Target, a DUF4180 domain-containing protein from Hyphomicrobiales: MPDLVFDPDGPIIARDGDVNDFISAGWDAGADRLVIPVSRLAPEFFKLSTGLAGAVLQKCTNYNFRVAIVGDIAVHTDKSGPLRDFVYESNKRGDVRFVASMGEL

Starting nanobody binder, numbered sequentially along the chain: QVQLVESGGGLVQAGGSLRLSCAASGSITSIVMMGWYRQAPGKQRELVAAILGDGVLDYADSVKGRFTISRDNAKNTVYLQMNSLKPGDTAVYYCNLRTIARGKKYQYWGQGTQVTVSS

This is the structural model for those sequences.
């Protein structure tokens, strides 16, 4: 059932440890899925070579959350085949979803 | 009902060591995480160290190599061995427990134990 939808305005996840506050909030709310607007993610998240996406998303999974990333990521996927593949496979599995808007959830 | 009791805090000189413990009691079911947060005056509470239920360890960068988290499953007790303490480690340290019962997530906090590191 419950999604925890984070405000588009607020601290940016730019490092692995920055997701800890999101995870804690999810536990306080009893959420099953963390809904994170793209505006809360540093651009480095969408550069797979940085490892940030892997670290952040794996930590959320380790703490028993599904994740939805909400917002337009075309600026990133248009210039990165590996990212497009990652997003496609991720959406196919469903544990981590990349969607353009809240309506797609 | 779950209660967390921390102990082992105190005043110590820089370079010294302290060992914190946190005993969990009550109706404890599927443990997802046991760990420690800290909060210094004027700062937000931050994760220090955690042990997840599958044994994965998570440490803040500022404490890696100096702090060691361990768990005694028989006693539902988590320990934080803090070596090479620095004045920047001064904070109230809070035990944190995360559980799942009947599909719902629960989070518990201790009352905190003060750690003060003098230069």
């Amino acid at each position: 059932m419950p999604d925890l939808v984070f405000d588009p305005d607020g601290p940016i996840i730019a490092r692995d440890g920055d997701v800890n506050d999101f995870i804690s909030a999810g536990w306080d709310a009893g959420a099953d899925r963390l809904v994170i607007p793209v505006s809360r993610l540093a651009p480095e998240f969408f550069k797979l070579s940085t490892g940030l996406a892997g670290a952040v998303l794996q930590k959320c999974t380790n703490y028993n959350f599904r994740v939805a990333i909400v917002g337009d990521i075309a600026v990133h996927t248009d210039k990165s085949g590996p990212l497009r593949d990652f997003v496609y496979e991720s959406n196919k599995r469903g544990d981590v979803r990349f969607v353009a808007s809240m309506g797609e959830l | 009902q779950v209660q967390l009791v921390e102990s082992g805090g105190g005043l110590v000189q820089a370079g010294g060591s302290l060992r914190l413990s946190c005993a969990a009691s009550g109706s404890i079911t599927s443990i997802v995480m046991m760990g420690w947060y800290r909060q210094a005056p004027g700062k937000q509470r931050e994760l220090v160290a955690a042990i997840l239920g599958d044994g994965v360890l998570d440490y803040a960068d500022s404490v890696k190599g100096r702090f060691t988290i361990s768990r005694d499953n028989a006693k539902n007790t988590v320990y934080l061995q803090m070596n090479s303490l620095k004045p920047g480690d001064t904070a109230v340290y809070y035990c944190n427990l995360r559980t799942i019962a009947r599909g719902k997530k629960y989070q518990y906090w201790g009352q905190g134990t003060q750690v003060t590191v003098s230069s």

All structures and binding outcomes here are computer predictions, not measurements.

## Mutant 1: Lys105Asn

Problem: After Lys105Asn in CDR3, does the binder hold the target more or less tightly?

Solution: Far less tightly, the prediction says. Lys105 lies against target Trp27, Asn64 and Phe65, hydrogen-bonds to the target backbone at Ala31 and Asn64, and forms a salt bridge with target Asp32. Asparagine yields no reliable bound structure, perhaps because it lacks lysine's reach and charge. The starting design remains the running best.

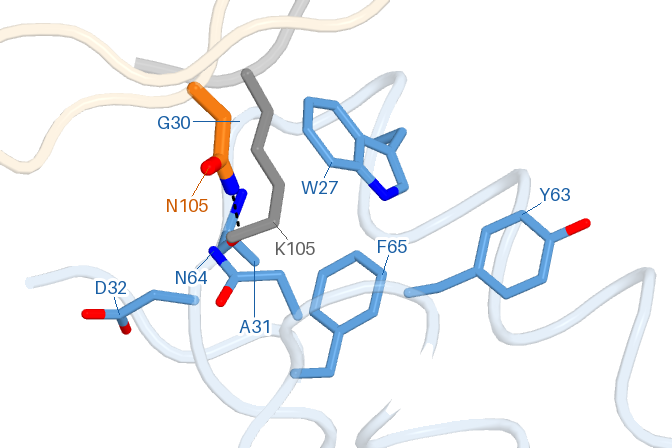
Lys105Asn near target Trp27, Asp32, Asn64 and Phe65, with the old side chain gray, the new one orange and target residues blue. Dashes in these pictures mark polar contacts in a single prediction; the discussion ignores those that don't recur across predictions.

## Mutant 2: Met33Val

Problem: Determine whether binding rises after Met33Val in CDR1.

Solution: Yes, predicted binding rises, and this becomes the running best. Both side chains rest on target Tyr63, but binder Asp58 now also hydrogen-bonds to that tyrosine. The compact valine may let the ring settle more favorably.

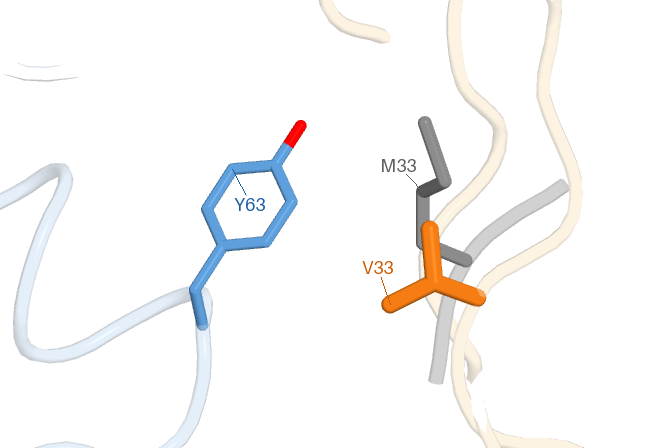
Met33Val beside target Tyr63.

## Mutant 3: Leu52Phe and Arg98Lys

Problem: With Leu52Phe in CDR2 and Arg98Lys in CDR3, does binding go down?

Solution: No, it is predicted to go up, and both changes are kept. Phe52 retains leucine's contacts with target Asn62 and Tyr63, while Lys98 meets target Trp27 and Tyr63 where arginine meets only Trp27. Binder Asp58 loses its hydrogen bond to target Tyr63, and binder Ile100 leaves target Trp27. This mutant alone cannot divide the credit.

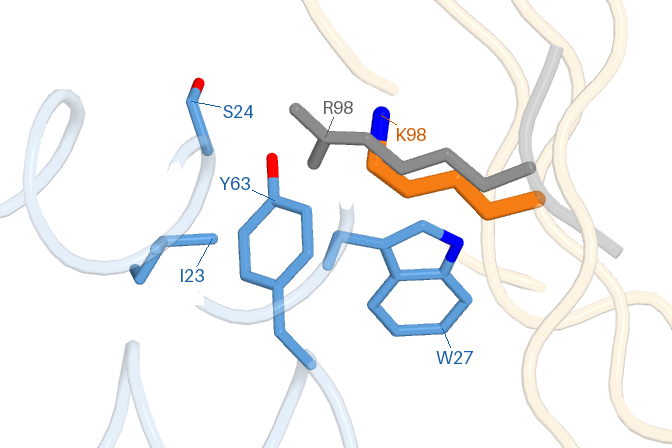
Arg98Lys near target Trp27 and Tyr63.

## Mutant 4: Lys98Arg

Problem: Is Lys98Arg in CDR3 an upgrade over the running best?

Solution: No, it is a predicted downgrade, so lysine stays. Arginine keeps target Trp27 but gives up Tyr63. With binder Phe52 unchanged, this isolates the benefit of lysine, whose slimmer tip may fit the two rings better.

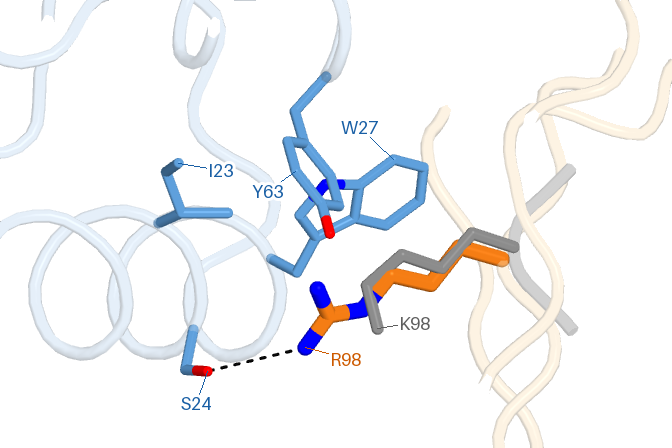
Lys98Arg near target Trp27 and Tyr63.

## Mutant 5: Val56Ile and Ile100Leu

Problem: Is binding predicted to weaken with Val56Ile in CDR2 and Ile100Leu in CDR3?

Solution: Yes, predicted binding is far weaker, and neither is kept. Position 56 only grazes the target either way, while position 100 trades target Asn64 for Trp27 and Tyr63. The binder shifts, parting its Val33 from target Tyr63, and its Asp54 replaces Asp58 in a salt bridge with target Lys59. Either change could be responsible.

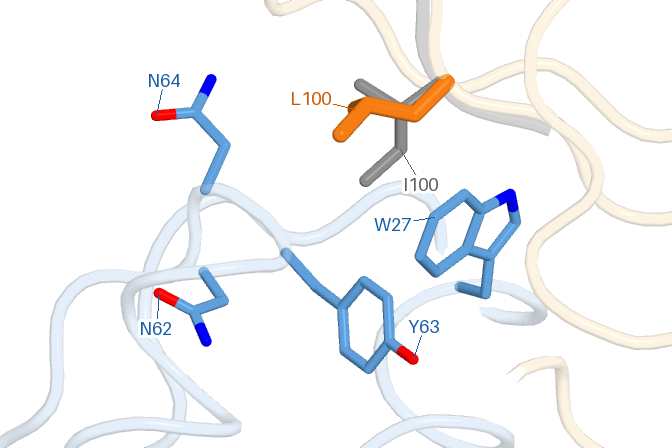
Ile100Leu near target Trp27, Tyr63 and Asn64, with the old binder laid onto the new pose.

## Mutant 6: Asp58Gly

Problem: Is Asp58Gly in CDR2 bad news for binding?

Solution: Yes, modelled binding suffers badly, so aspartate stays. Glycine has no side chain to pair with target Lys59. The binder moves, and its Val33 and Lys98 both lose target Tyr63, suggesting that the salt bridge helps hold it in position.

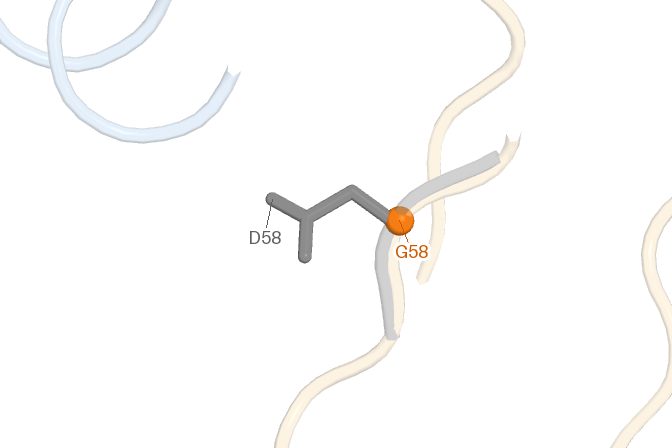
Asp58Gly, with the old binder laid onto the new pose and no target residue close enough to draw.

## Mutant 7: Phe52Trp

Problem: After Phe52Trp in CDR2, is binding tighter or looser?

Solution: Much looser, by prediction, so phenylalanine stays. Tryptophan lies on target Asn20, Ile23 and Ser24 instead of Asn62 and Tyr63. In the shifted complex, binder Asp58 leaves target Lys59 and approaches the similarly charged target Asp21. The double ring may be too bulky for the original site.

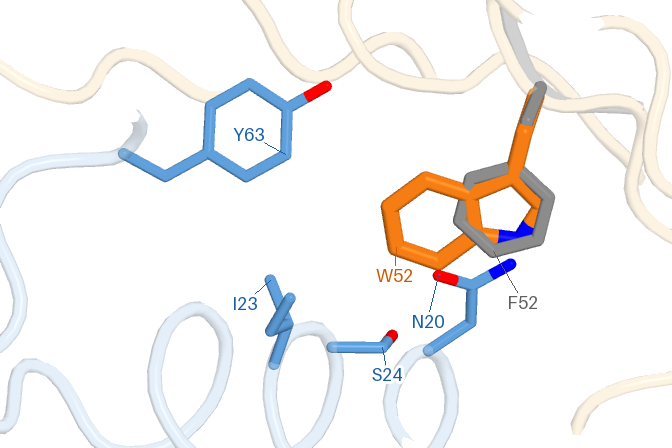
Phe52Trp with target Asn20, Ile23, Ser24 and Tyr63, the old binder overlaid on the new pose.

## Mutant 8: Asp58Ser and Ile100Pro

Problem: Determine whether binding rises with Asp58Ser in CDR2 and Ile100Pro in CDR3.

Solution: No, computed binding falls sharply, and both are dropped. Ser58 hydrogen-bonds to target Asp21 in place of the salt bridge to Lys59. Pro100 adds target Trp27 and Tyr63, but the binder shifts, and its Val32 loses that tryptophan and its Lys98 that tyrosine. The missing charge is a plausible cause, as with Asp58Gly, though proline may contribute.

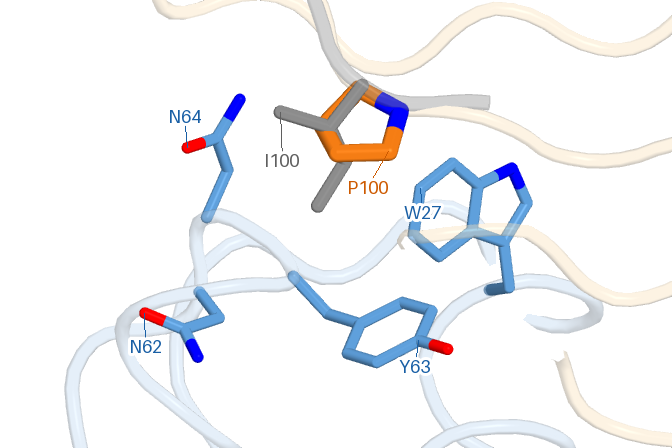
Ile100Pro near target Trp27, Tyr63 and Asn64, the old binder overlaid on the new pose.

## Mutant 9: Gly53Asn

Problem: Does binding go down after Gly53Asn in CDR2?

Solution: No, predicted binding stays about level, and the running best stands. Neither residue makes a lasting contact with the target, which probably explains the tolerance.

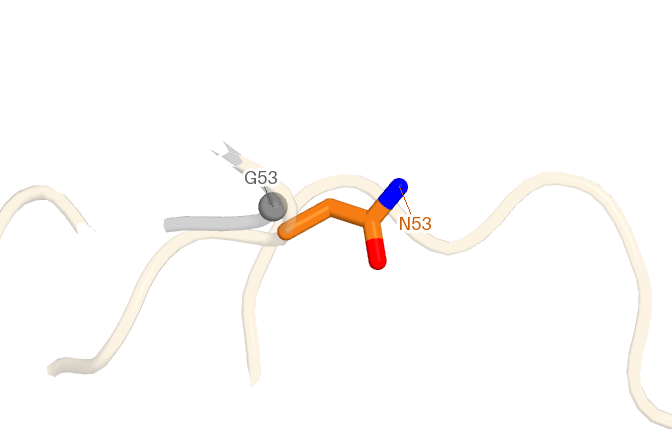
Gly53Asn, with no target residue close enough to draw.

## Mutant 10: Val33Thr

Problem: Is Val33Thr in CDR1 an upgrade over the running best?

Solution: No, it is a large predicted downgrade, so valine stays. Valine rests on target Tyr63, whereas the threonine mutant cannot be placed with confidence. The two side chains are similar in shape, so the polar hydroxyl is the likely problem.

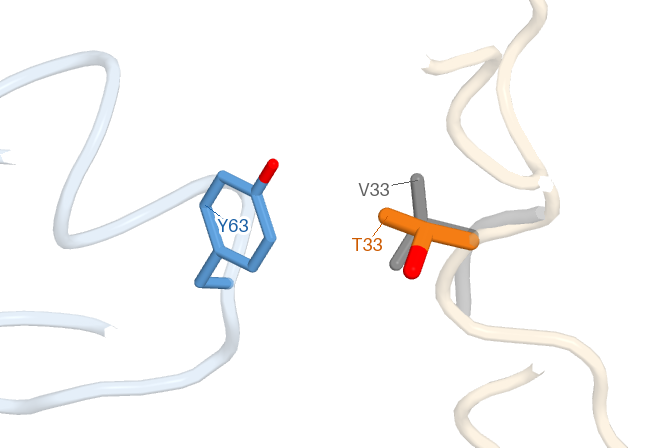
Val33Thr beside target Tyr63, with the mutant laid onto the earlier design's pose.

## Mutant 11: Val33Gln

Problem: Is Val33Gln in CDR1 expected to bind less well than the running best?

Solution: Yes, it is expected to bind much less well, and the change is dropped. Glutamine hydrogen-bonds to target Ser24 instead of resting on Tyr63. Taken with methionine and threonine, this suggests that the position prefers something both small and nonpolar.

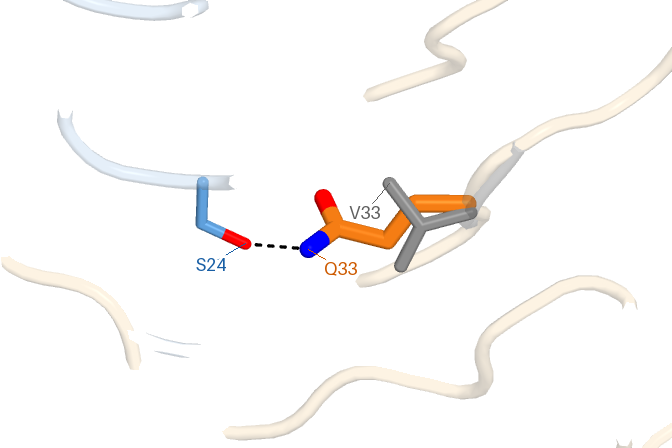
Val33Gln beside target Ser24, the old binder overlaid on the new pose.

## Mutant 12: Ala50Met and Ile100Val

Problem: Are Ala50Met in CDR2 and Ile100Val in CDR3 bad news for binding?

Solution: Yes, predicted binding suffers greatly, and neither is kept. Position 50 goes from brushing target Tyr63 to brushing Ser24, while Val100 adds target Trp27 and Tyr63. The binder moves, taking its Asp58 from target Lys59 toward the negative Asp21. Methionine's bulk could force this move, but neither change is tested alone.

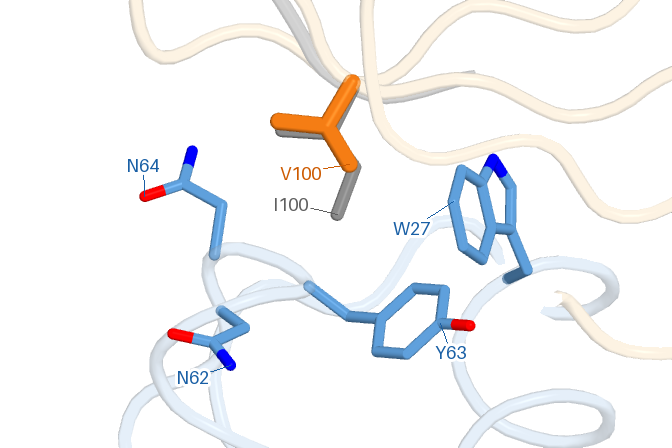
Ile100Val near target Trp27, Tyr63 and Asn64, the old binder overlaid on the new pose.

## Mutant 13: Tyr106Pro

Problem: After Tyr106Pro in CDR3, does the binder hold on more or less tightly?

Solution: Far less tightly in the model, so tyrosine stays. Both residues hydrogen-bond through their backbone to target Trp27, so the contacts do not explain the loss. Proline's rigid ring may strain the loop.

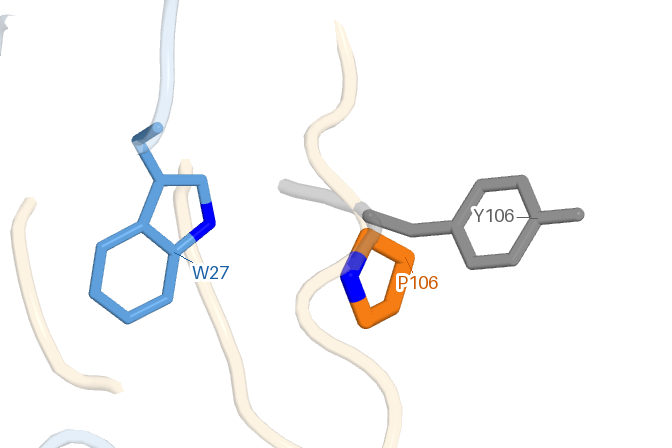
Tyr106Pro beside target Trp27.

## Mutant 14: Val32Leu

Problem: Determine whether binding rises after Val32Leu in CDR1.

Solution: Yes, computed binding rises, making this the running best. Valine touches only target Trp27, while the longer leucine also reaches Tyr63, and binder Asp58 regains its hydrogen bond to that tyrosine. Spanning both rings probably buries more nonpolar surface.

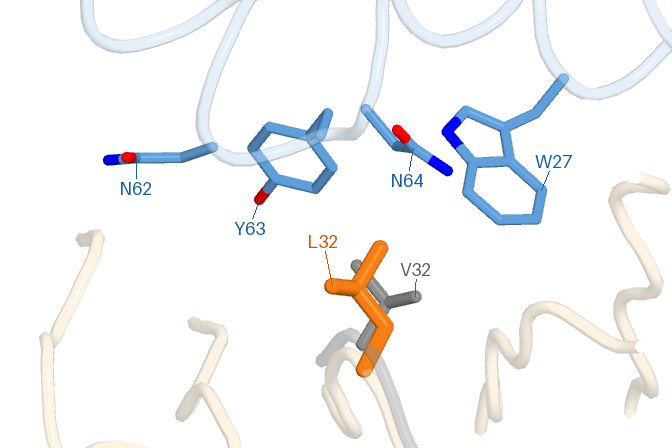
Val32Leu near target Trp27 and Tyr63.

## Mutant 15: Leu32Met

Problem: Does binding go down after Leu32Met in CDR1?

Solution: Yes, it is predicted to drop steeply, so leucine stays. Methionine also touches target Trp27 and Tyr63, so the contacts offer no explanation. Its flexible, unbranched chain may fill the space less snugly.

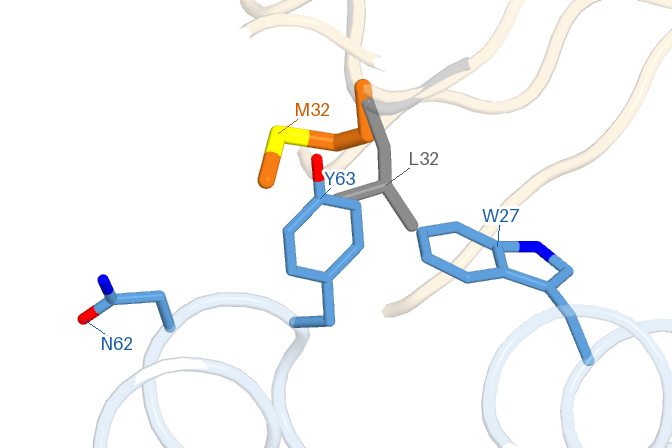
Leu32Met near target Trp27 and Tyr63, the old binder overlaid on the new pose.

## Mutant 16: Lys105Thr

Problem: Is Lys105Thr in CDR3 an upgrade over the running best?

Solution: No, it is a severe predicted downgrade and is dropped. No dependable complex emerges. Short, neutral threonine probably cannot reproduce lysine's packing along target Trp27, Asn64 and Phe65 or its hydrogen bonds to the target backbone.

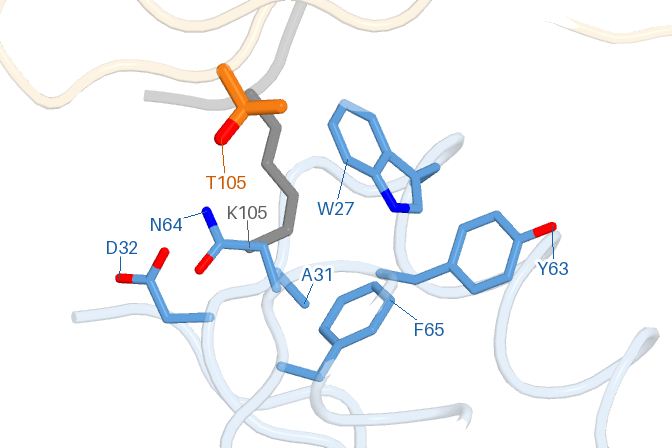
Lys105Thr near target Trp27, Ala31, Asn64 and Phe65, laid onto the earlier design's pose.

## Mutant 17: Thr99Leu and Tyr106Gln

Problem: Is binding expected to weaken with Thr99Leu and Tyr106Gln, both in CDR3?

Solution: No, predicted binding is comparable, and the running best stands. Both positions only skim target Trp27, before and after. Tolerance of glutamine suggests that the trouble with Tyr106Pro comes from proline itself more than from losing the aromatic ring.

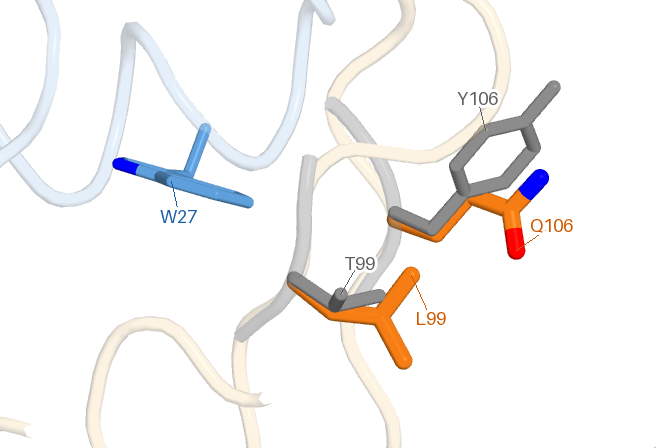
Thr99Leu and Tyr106Gln near target Trp27.

## Mutant 18: Leu32Ile

Problem: Is Leu32Ile in CDR1 bad news for binding?

Solution: Yes, modelled binding suffers, so leucine stays. Isoleucine keeps target Trp27 but loses Tyr63, and binder Asp58 loses its hydrogen bond to that tyrosine. Like valine, isoleucine branches close to the backbone, which may keep it from spanning both rings.

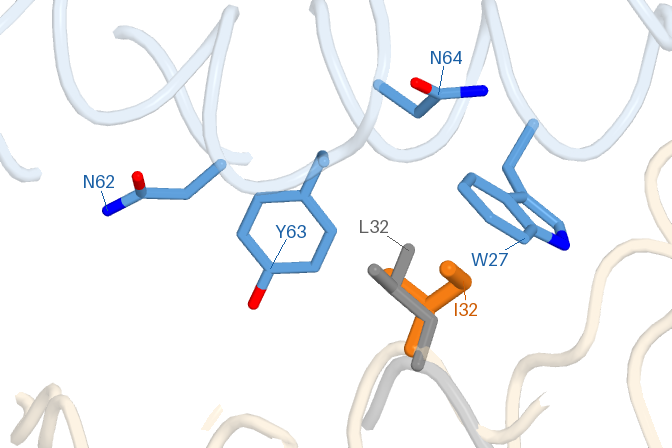
Leu32Ile near target Trp27 and Tyr63.

## Mutant 19: Lys105Phe

Problem: After Lys105Phe in CDR3, is binding tighter or looser?

Solution: Far looser, the model predicts, so lysine stays. The mutant has no trustworthy placement on the target. Phenylalanine offers nonpolar surface, but its ring cannot replace lysine's hydrogen bonds to target Ala31 and Asn64, suggesting that bulk alone is not enough.

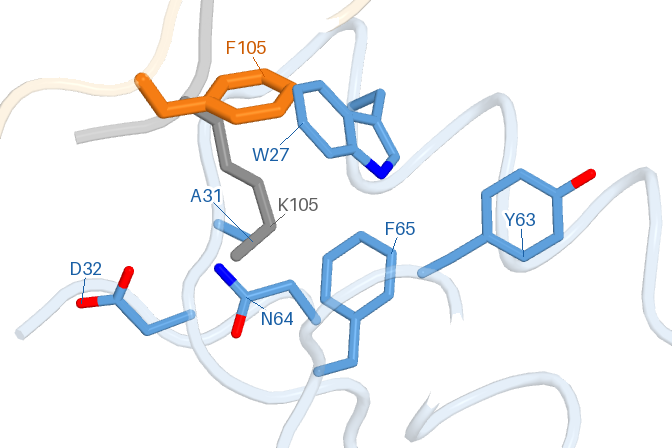
Lys105Phe near target Trp27, Ala31, Asn64 and Phe65, laid onto the earlier design's pose.

## What the predictions favor

The overall best is mutant 14, which carries Val32Leu, Met33Val, Leu52Phe and Arg98Lys. Its interface is modelled with confidence, and it is predicted to bind far better than the starting design.

Final sequence: QVQLVESGGGLVQAGGSLRLSCAASGSITSILVMGWYRQAPGKQRELVAAIFGDGVLDYADSVKGRFTISRDNAKNTVYLQMNSLKPGDTAVYYCNLKTIARGKKYQYWGQGTQVTVSS

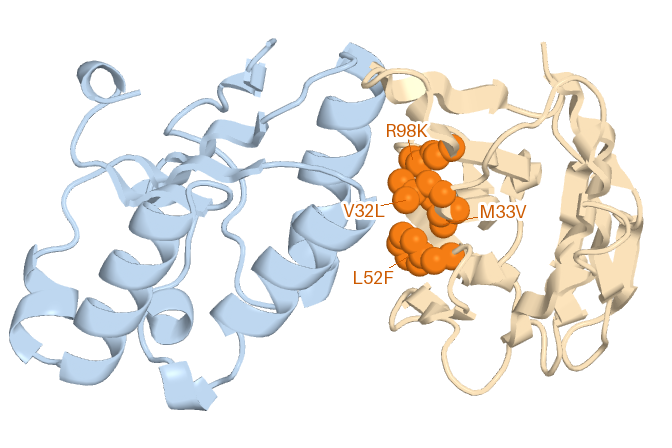
The final complex, with the target pale blue, the binder pale orange and side chains that differ from the start as orange spheres.

The predictions favor a binder that fits closely around target Trp27 and Tyr63. Leucine at binder position 32 and lysine at 98 each reach both rings, and a small nonpolar valine at 33 rests on the tyrosine. Phenylalanine at 52 covers target Asn62 and Tyr63, although its advantage over leucine is never isolated.

Around this core, they favor a negative aspartate at binder position 58 to pair with target Lys59, and a long, positive lysine at 105 to reach the target backbone. Binder Ile100 touches target Asn64 and is never changed alone. Binder Gln107, which is untested, lies on target Trp27 and hydrogen-bonds to Asp28.

They disfavor replacing binder Lys105 or Asp58, polar side chains at 33, methionine or isoleucine at 32, tryptophan at 52, arginine at 98 and proline at 106. New contacts are no guarantee of progress: mutants that shift the binder and break its Asp58 salt bridge are predicted to bind far worse, despite what they gain elsewhere.